# Reading a nanobody interface on a Paenibacillus DUF4037 protein

The surface this nanobody covers is mostly helical: a stretch rich in basic side chains on one side, and exposed aromatic rings flanked by acidic residues on the other. It belongs to a DUF4037 domain-containing protein from Paenibacillus, and the sequence may be just one domain. All structures and outcomes here are predictions from a model, with no experimental test behind them.

Target: MDAIKGKYLDLQLTLDWMRHPLKRGDIIATSLHCATIVRELCQLSYLLDGKSYPHDKWLSAYLSTTRFGRLQEQRIRDYMRTIPNGEPITPHLELSEYPCYQQAWELIDQSIQFIREAYGNYPWLDEWYLYG

Starting nanobody: QVQLQESGGGLVQPGGSLRLSCAASGSDVELLIVGWYRQAPGKQREQVATIESGGRTNYADSVKGRFTISRDNAKNTVYLQMNSLKPEDTAVYYCNALDFLGPGDEENSWGQGTQVTVSS

Predicted starting complex, target first:
């Protein structure tokens, strides 16, 4: 449970930190945070099965063998299409108007539902900002 | 530096309604995690409702179904709609804003509070 909680909080914080560079149109910082979110979602998928996660070069290779990965791998791969890849980011939009923010937010919401169903309800699921 | 100003408190009968406002300046309210907290005399400050940057909301069990937190980005303001008020809701209500800037780096701002009194 401690490893699951820690990775979940990492996810929430990484998305929250991304809002500033995203709103100012910082392509490099935004892309780095998006990649971190993908890594953390993959890592969390193994932790949710009570496993340690493999080195980064193997994270995707066994993702579909995990319960959360079987459910969400395609959505994680679809998320990668939203990551800025060198084109300008329009600054100062509402956060929900950026697909790389909104789809990550939705994937985190799926992780909340999964944890609640598989392990139970914990205060840090909804109140992550108090624990981070 | 984020500054928060609460308003909308007052005296209301049980079953009544009030709308609290938290006007933010110094940052866009959408970038903040904004919460309403309350403190009754002799009690600890407790979370009432929170709205995250992405719009996810959370409520204390004691207010669920009666209170609604909302955000108007154009007015840079967060609201707490309080319906079906009970004497137990009597407290000073505080607006809080969290801004996570990076690892180990956060800003935490509080308003001065607005009194809500529910009395028959």
């Amino acid at each position: 449970m401690d490893a699951i909680k820690g990775k979940y909080l990492d996810l929430q914080l990484t998305l929250d930190w991304m809002r500033h560079p995203l709103k100012r149109g910082d392509i490099i910082a935004t892309s780095l945070h998006c990649a971190t979110i993908v890594r953390e979602l993959c890592q969390l998928s193994y932790l949710l099965d009570g496993k340690s996660y493999p080195h980064d070069k193997w994270l995707s290779a066994y993702l579909s063998t995990t319960r959360f990965g079987r459910l969400q791998e395609q959505r994680i791969r679809d998320y990668m299409r939203t990551i800025p890849n060198g084109e300008p980011i329009t600054p100062h939009l509402e956060l929900s108007e950026y697909p790389c923010y909104q789809q990550a937010w939705e994937l985190i919401d799926q992780s909340i539902q999964f944890i609640r169903e598989a392990y139970g309800n914990y205060p840090w699921l909804d109140e992550w900002y108090l624990y981070g | 530096q984020v500054q928060l100003q609460e308003s909308g408190g007052g005296l209301v009968q049980p079953g009544g309604s009030l709308r609290l406002s938290c006007a933010a300046s110094g940052s866009d309210v959408e970038l903040l995690i904004v919460g309403w907290y309350r403190q009754a005399p002799g009690k600890q400050r407790e979370q009432v409702a929170t709205i995250e940057s992405g719009g996810r909301t959370n409520y204390a069990d004691s207010v669920k179904g009666r209170f609604t937190i909302s955000r108007d980005n154009a007015k840079n303001t967060v609201y707490l709609q309080m319906n079906s008020l009970k004497p137990e809701d009597t407290a000073v209500y505080y607006c809080n804003a969290l801004d996570f800037l990076g690892p180990g780096d956060e800003e935490n701002s509080w308003g001065q509070g607005t009194q809500v009194t529910v009395s028959s």

Numbering is sequential along each chain, without an antibody numbering scheme. Every edit is in the binder, and each round is made from and compared with the best design so far.

## The CDR3 and CDR2 loops

Round 1 tries G102A in CDR3, where the glycine only grazes target W17. The calculation strongly disfavors it, and no reliable binding arrangement emerges. The loop may rely on glycine's flexibility here, but so faint a contact explains little.

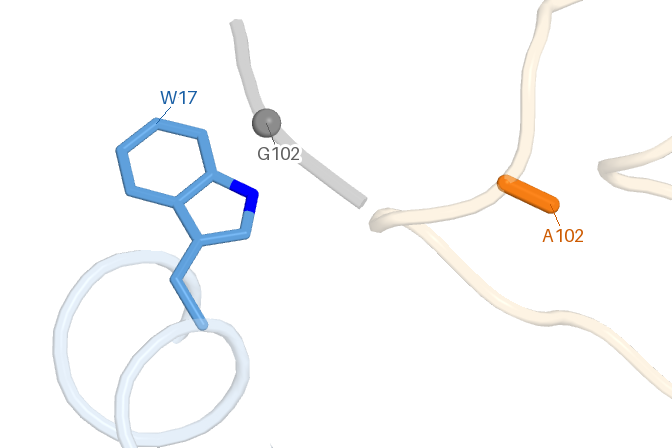
G102A near target W17, overlaid on the earlier pose, with the old side chain gray, the new one orange and target residues blue. The close-ups each come from a single predicted structure, whose polar contacts are dashed; the text counts only contacts that most of the models share.

Round 2 is R56K in CDR2. The arginine rests on target W105 and forms a salt bridge with D109. Predicted binding is about the same, so arginine stays. Lysine keeps the W105 contact and pairs with target D126 instead, suggesting that either long, positive side chain suits this spot.

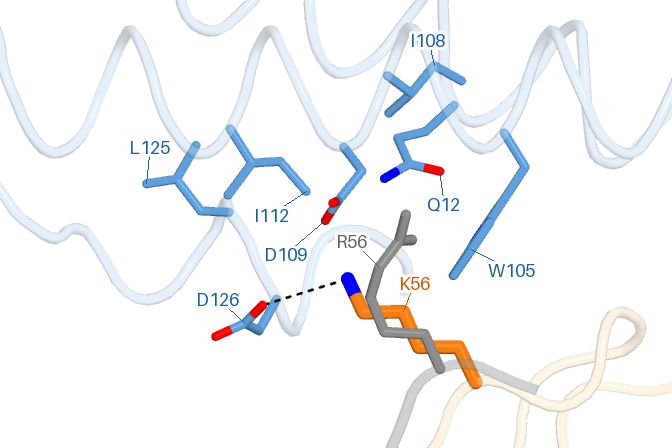
R56K with target W105, D109 and D126.

Round 3 makes N58Y, replacing a CDR2 asparagine that hydrogen-bonds to target E127. It comes out ahead in the prediction and is carried forward. Tyrosine lies against E127, and its broad ring probably covers this surface better, although neighboring contacts also shift.

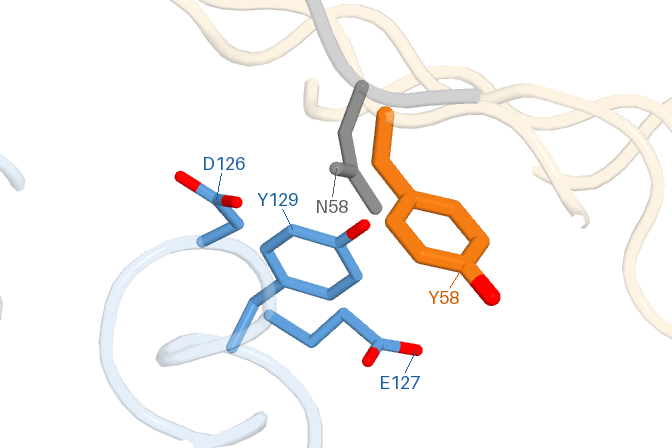
N58Y with target D126, E127 and Y129.

## CDR1 and the surrounding loops

Round 4 tests L31Q in CDR1. Leucine nestles against target R19, H20 and K23, with a backbone hydrogen bond to R19. The modelled interaction gets much weaker. Glutamine keeps the backbone bond but lies only against K23, while binder E30 loses hold of target L95. Reduced packing may matter in this setting.

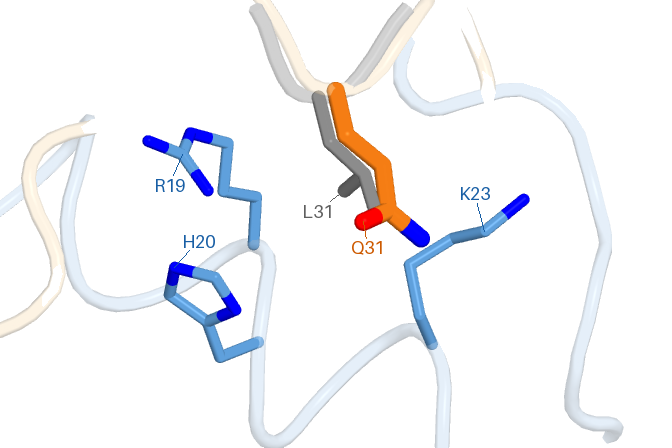
L31Q with target R19, H20 and K23.

Round 5 combines L31E, G55F and G102M. Besides that leucine, these replace glycines that skim target W105 and W17, respectively. The variant is far inferior by the score. It has no dependable pose, so no single edit can be blamed.

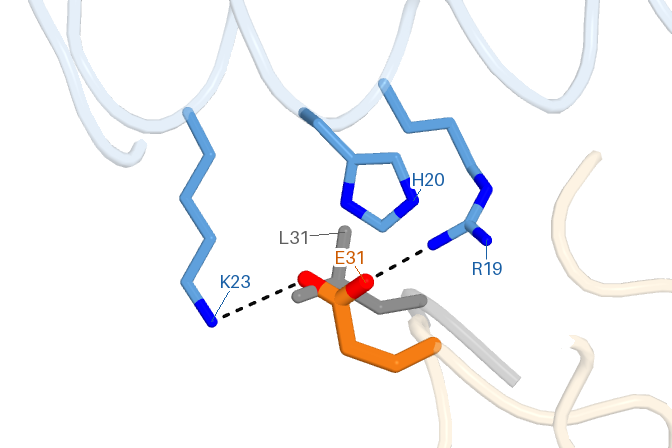
L31E with target R19, H20 and K23.

Round 6 brings T50N, R56N and D99F. T50 touches target Y129; R56 contacts target W105, I112 and D109; and D99 bonds to target R19 and H20. Predicted binding is much weaker, and the model cannot place the binder with confidence. Removing the charged partners of D109 and R19 together is a plausible cause.

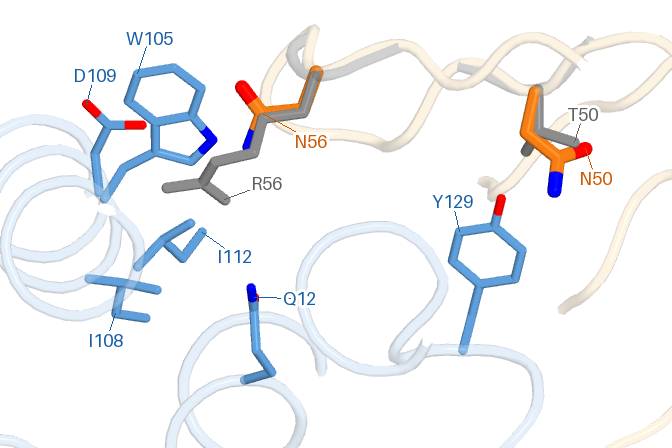
R56N and T50N overlaid on the earlier pose, near target W105, D109 and Y129.

Round 7 tries Y58Q, removing the ring that lies against target E127. This falls behind in the prediction. Glutamine touches target D126 and hydrogen-bonds to Y129, but those contacts apparently do not make up for the ring.

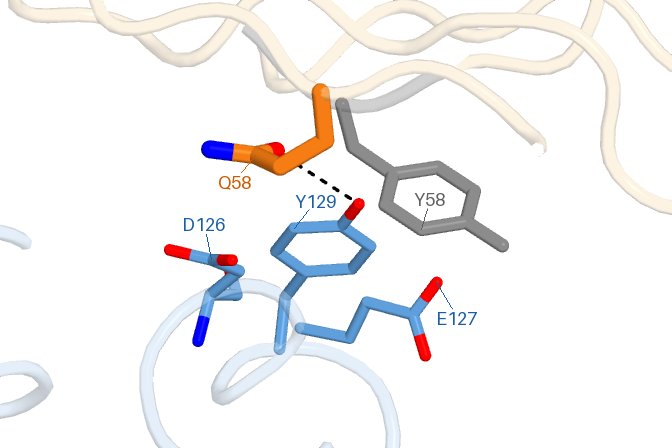
Y58Q with target D126, E127 and Y129.

Round 8 makes L31E, I33D, G54I and D99N. L31 and D99 engage target R19 and H20, I33 sits against target W128 and Y129, and the G54 backbone bonds to target Y101. The calculation heavily disfavors the set and finds no trustworthy pose. A charge pressed against aromatic rings could be costly, though the edits cannot be separated.

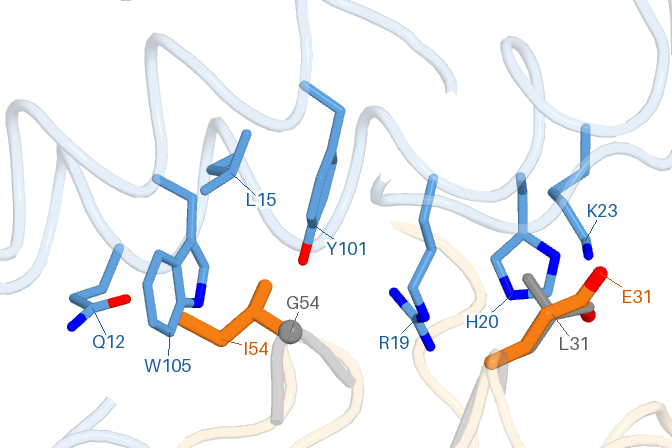
L31E and G54I overlaid on the earlier pose, near target R19, K23 and Y101.

Round 9 puts L31Y in place of the leucine beside target R19, H20 and K23. The prediction is essentially level, and leucine stays. Tyrosine keeps the backbone bond to R19, leans on K23 and target L95, and bonds to the target L93 backbone, apparently trading one set of contacts for another.

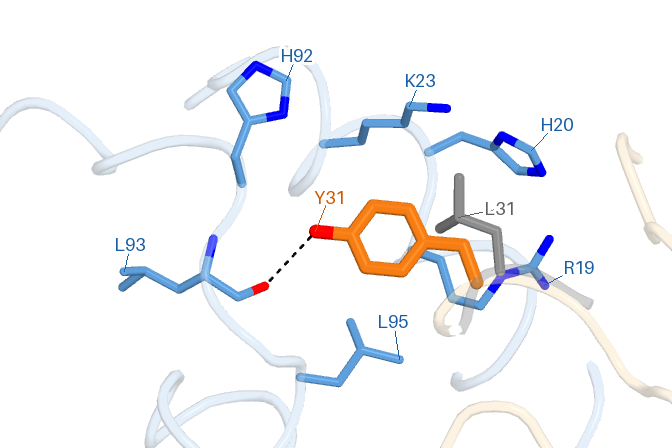
L31Y with target R19, K23, L93 and L95.

## Contacts along the acidic and basic edges

Round 10 groups R56D, Y58V, L98R and L101M. The original residues meet the target at W105, D109 and I112 (R56), E127 (Y58), Y129 (L98) and H20 (L101). The modelled interaction weakens sharply. Aspartate keeps W105 but loses the salt bridge, valine touches target D126, and the new CDR3 residues make only glancing contact. Reversing a charge beside an acidic patch probably contributes.

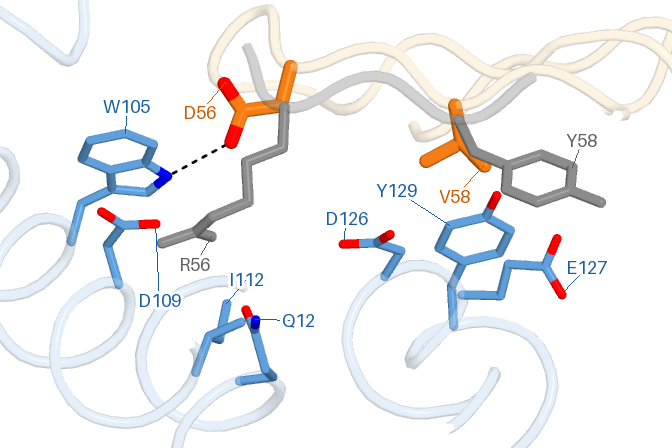
R56D and Y58V with target W105, D109, D126 and E127.

Round 11 introduces D28E, E30S and E106R. D28 brushes target K23, and E106 has no lasting contact. E30 forms a salt bridge with K23 and contacts target L95, but also sits close to the like charge of target E94. The variant is superior by the score, and all three edits are kept.

Now S30 hydrogen-bonds to K23, E28 makes no persistent contact, and R106 lightly touches target Y129 and G132. Relieving repulsion from E94 may help, but no edit is tested alone.

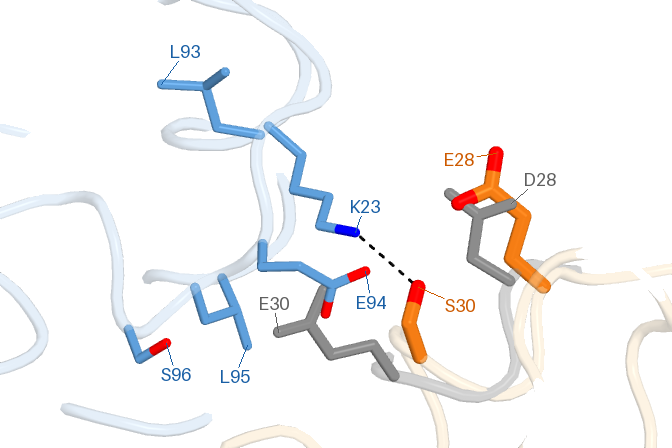
E30S and D28E with target K23, E94 and L95.

Round 12 tries E28D, S53P and G102A. E28 has no regular partner, S53 lightly touches target D16, R19 and L95, and G102 skims target W17. The result lands far behind in the prediction. D28 gains a salt bridge with target K23, P53 presses on R19, and A102 still only grazes W17. Round 1 makes the alanine a suspect, and proline may also constrain CDR2.

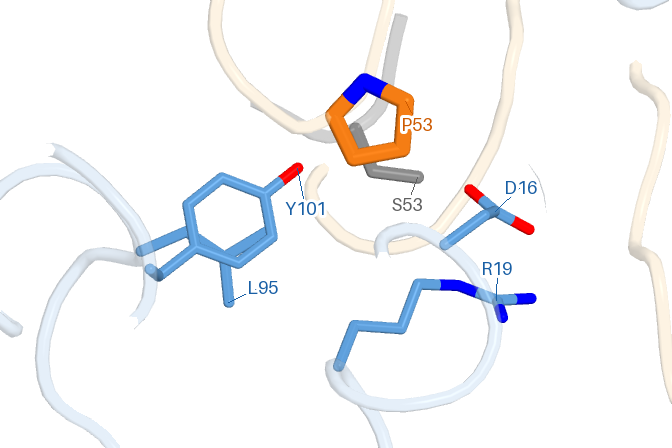
S53P with target D16, R19 and L95.

## The binder's face toward target D126 to Y129

Round 13 makes T50R, Y58H, L98K and L101H. T50 and L98 flank target Y129, Y58 now covers target D126 and E127, and L101 brushes target W17. Predicted binding is far weaker. R50 bonds to Y129 and the D126 backbone, K98 still touches Y129, H58 keeps only D126, and H101 meets target H20. Binder Q47 and F100 also lose contacts. Crowding charges around Y129 may disturb the fit.

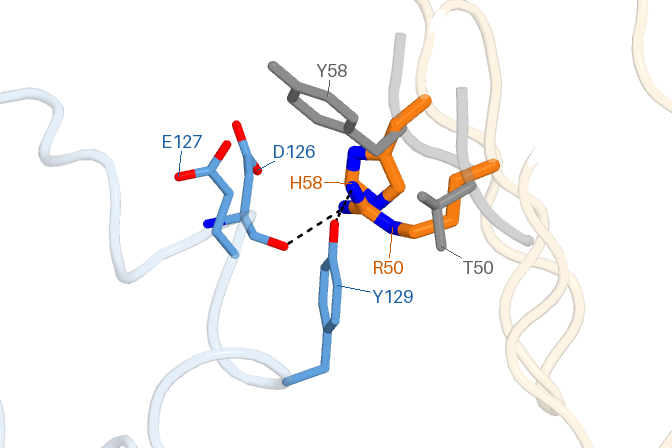
T50R and Y58H with target D126, E127 and Y129.

Round 14 tests Y58D alone, again replacing the ring over target D126 and E127. It is strongly disfavored by the calculation. Aspartate sits near the negative E127, and binder Q47 loses contacts with E127 and Y129. Repulsion on top of the lost ring would explain a larger setback than with glutamine.

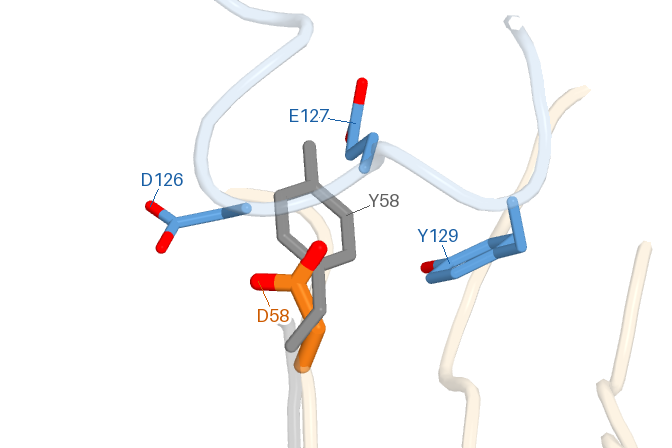
Y58D with target D126, E127 and Y129.

## The target helix from D16 to R24

Round 15 repeats L31Q, now with the round 11 edits present and leucine still against target R19, H20 and K23. The modelled interaction is about unchanged, so the edit is not adopted. Glutamine keeps the backbone bond and the K23 contact, and adds a side-chain hydrogen bond to R19 that was absent in round 4. That bond may offset the lost packing, so the effect seems to depend on the surrounding residues.

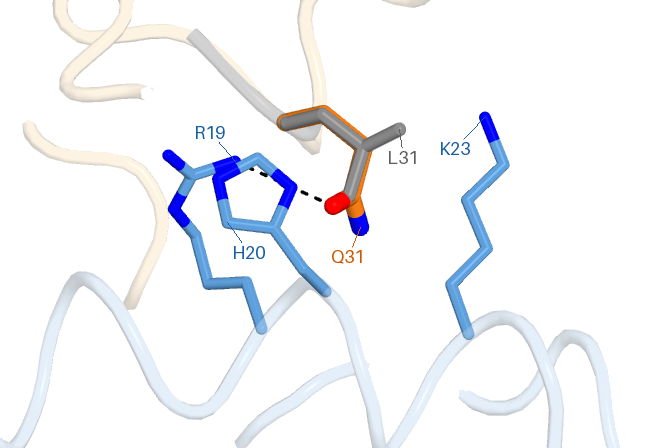
L31Q with target R19, H20 and K23.

Round 16 is G102Y, at the glycine skimming target W17. It proves far inferior by the score. The ring gains no real contact, and the backbone hydrogen bond of binder F100 moves from target R19 to W17. The loop may be shifting with nothing gained in return.

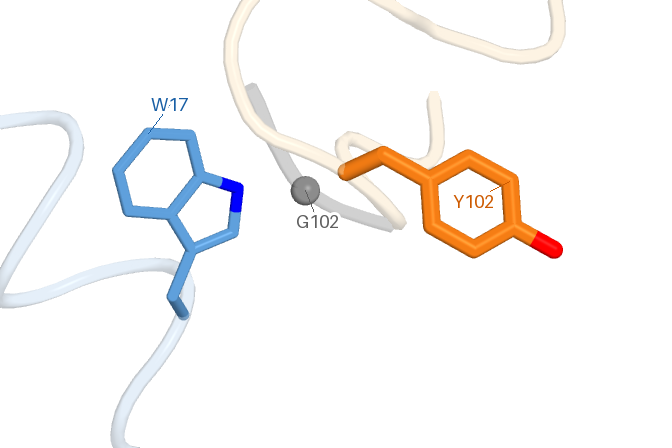
G102Y with target W17.

Round 17 combines L31Q, E52T, G102E and P103Y. L31 lies against target R19, H20 and K23; E52 touches target W128 and Y129, hydrogen-bonding to the former; G102 grazes target W17; and P103 rests on it. Predicted binding is stronger, and all four edits carry forward.

Q31 bonds to R19 through both backbone and side chain, T52 keeps the aromatic contacts without a charge, and Y103 has no lasting partner. E102 lies against H20 and forms a salt bridge with target R24, which may explain why this replacement for glycine is accommodated. Still, the gain belongs to the set, and L31Q alone made little difference.

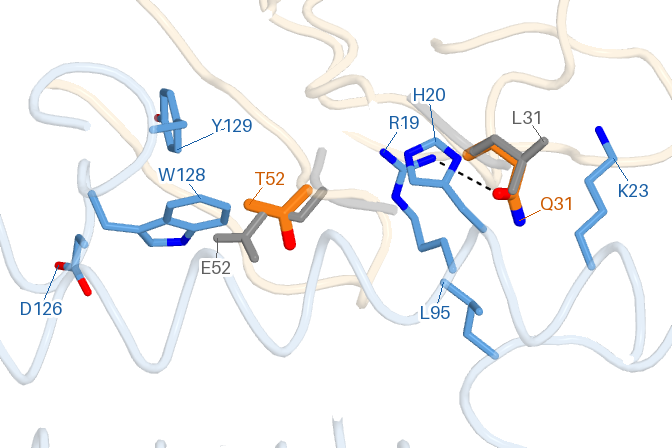
L31Q and E52T with target R19, H20, W128 and Y129.

Round 18 tries S30K, I33L and S53N. S30 brushes target E94 and L95, I33 sits against target W128 and Y129, and S53 hydrogen-bonds to target D16. The variant comes out far behind in the prediction, with no convincing pose. Altered shape at the aromatic patch, or lysine near target K23, could be responsible, but there are no reliable contacts to check.

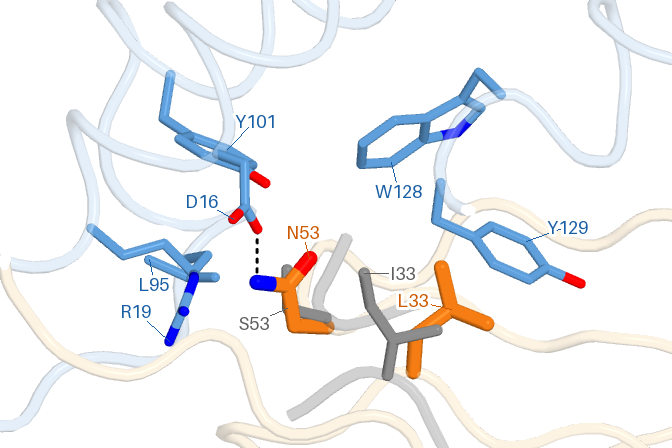
S53N and I33L with target D16, R19, W128 and Y129.

## What the target wants

The round 17 design is the best overall, and the calculation favors it over the start by a wide margin. It carries D28E, E30S, L31Q, E52T, N58Y, G102E, P103Y and E106R.

Final nanobody: QVQLQESGGGLVQPGGSLRLSCAASGSEVSQLIVGWYRQAPGKQREQVATITSGGRTYYADSVKGRFTISRDNAKNTVYLQMNSLKPEDTAVYYCNALDFLEYGDRENSWGQGTQVTVSS

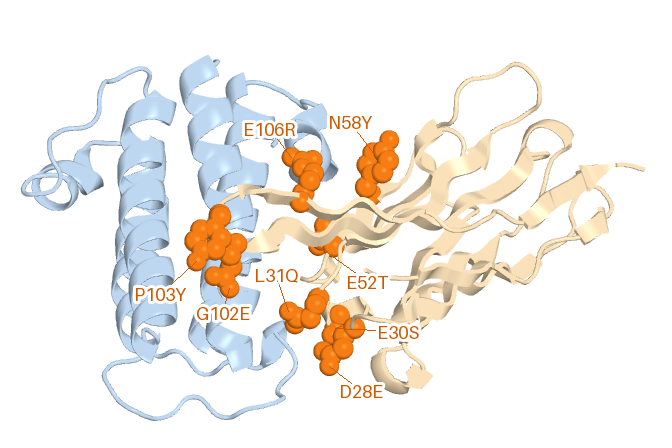
The final complex, with the target pale blue, the binder pale orange and side chains that differ from the start as orange spheres.

The predictions favor covering target W128 and Y129 with uncharged, largely hydrophobic side chains: binder I33, T50, T52, L98 and F100, with Q47 adding hydrogen bonds. Beside that patch, they favor tyrosine at binder 58 against target E127, and a long positive residue at binder 56 lying on target W105 within reach of an aspartate.

On the basic helix, the favored design pairs binder D99 with target R19 and binder E102 with target R24, while binder S53 bonds to target D16. Binder 31 keeps its backbone bond to R19 with leucine, tyrosine or glutamine, though glutamine's success depends on context. Small, neutral serine at binder 30 is part of a favored set.

The predictions argue against aspartate at binder 58 and against alanine or tyrosine alone at binder 102. Less certainly, because the evidence comes from combined edits, they discourage new charges at binder 33, 50 and 98, and removing the charges at binder 56 and 99.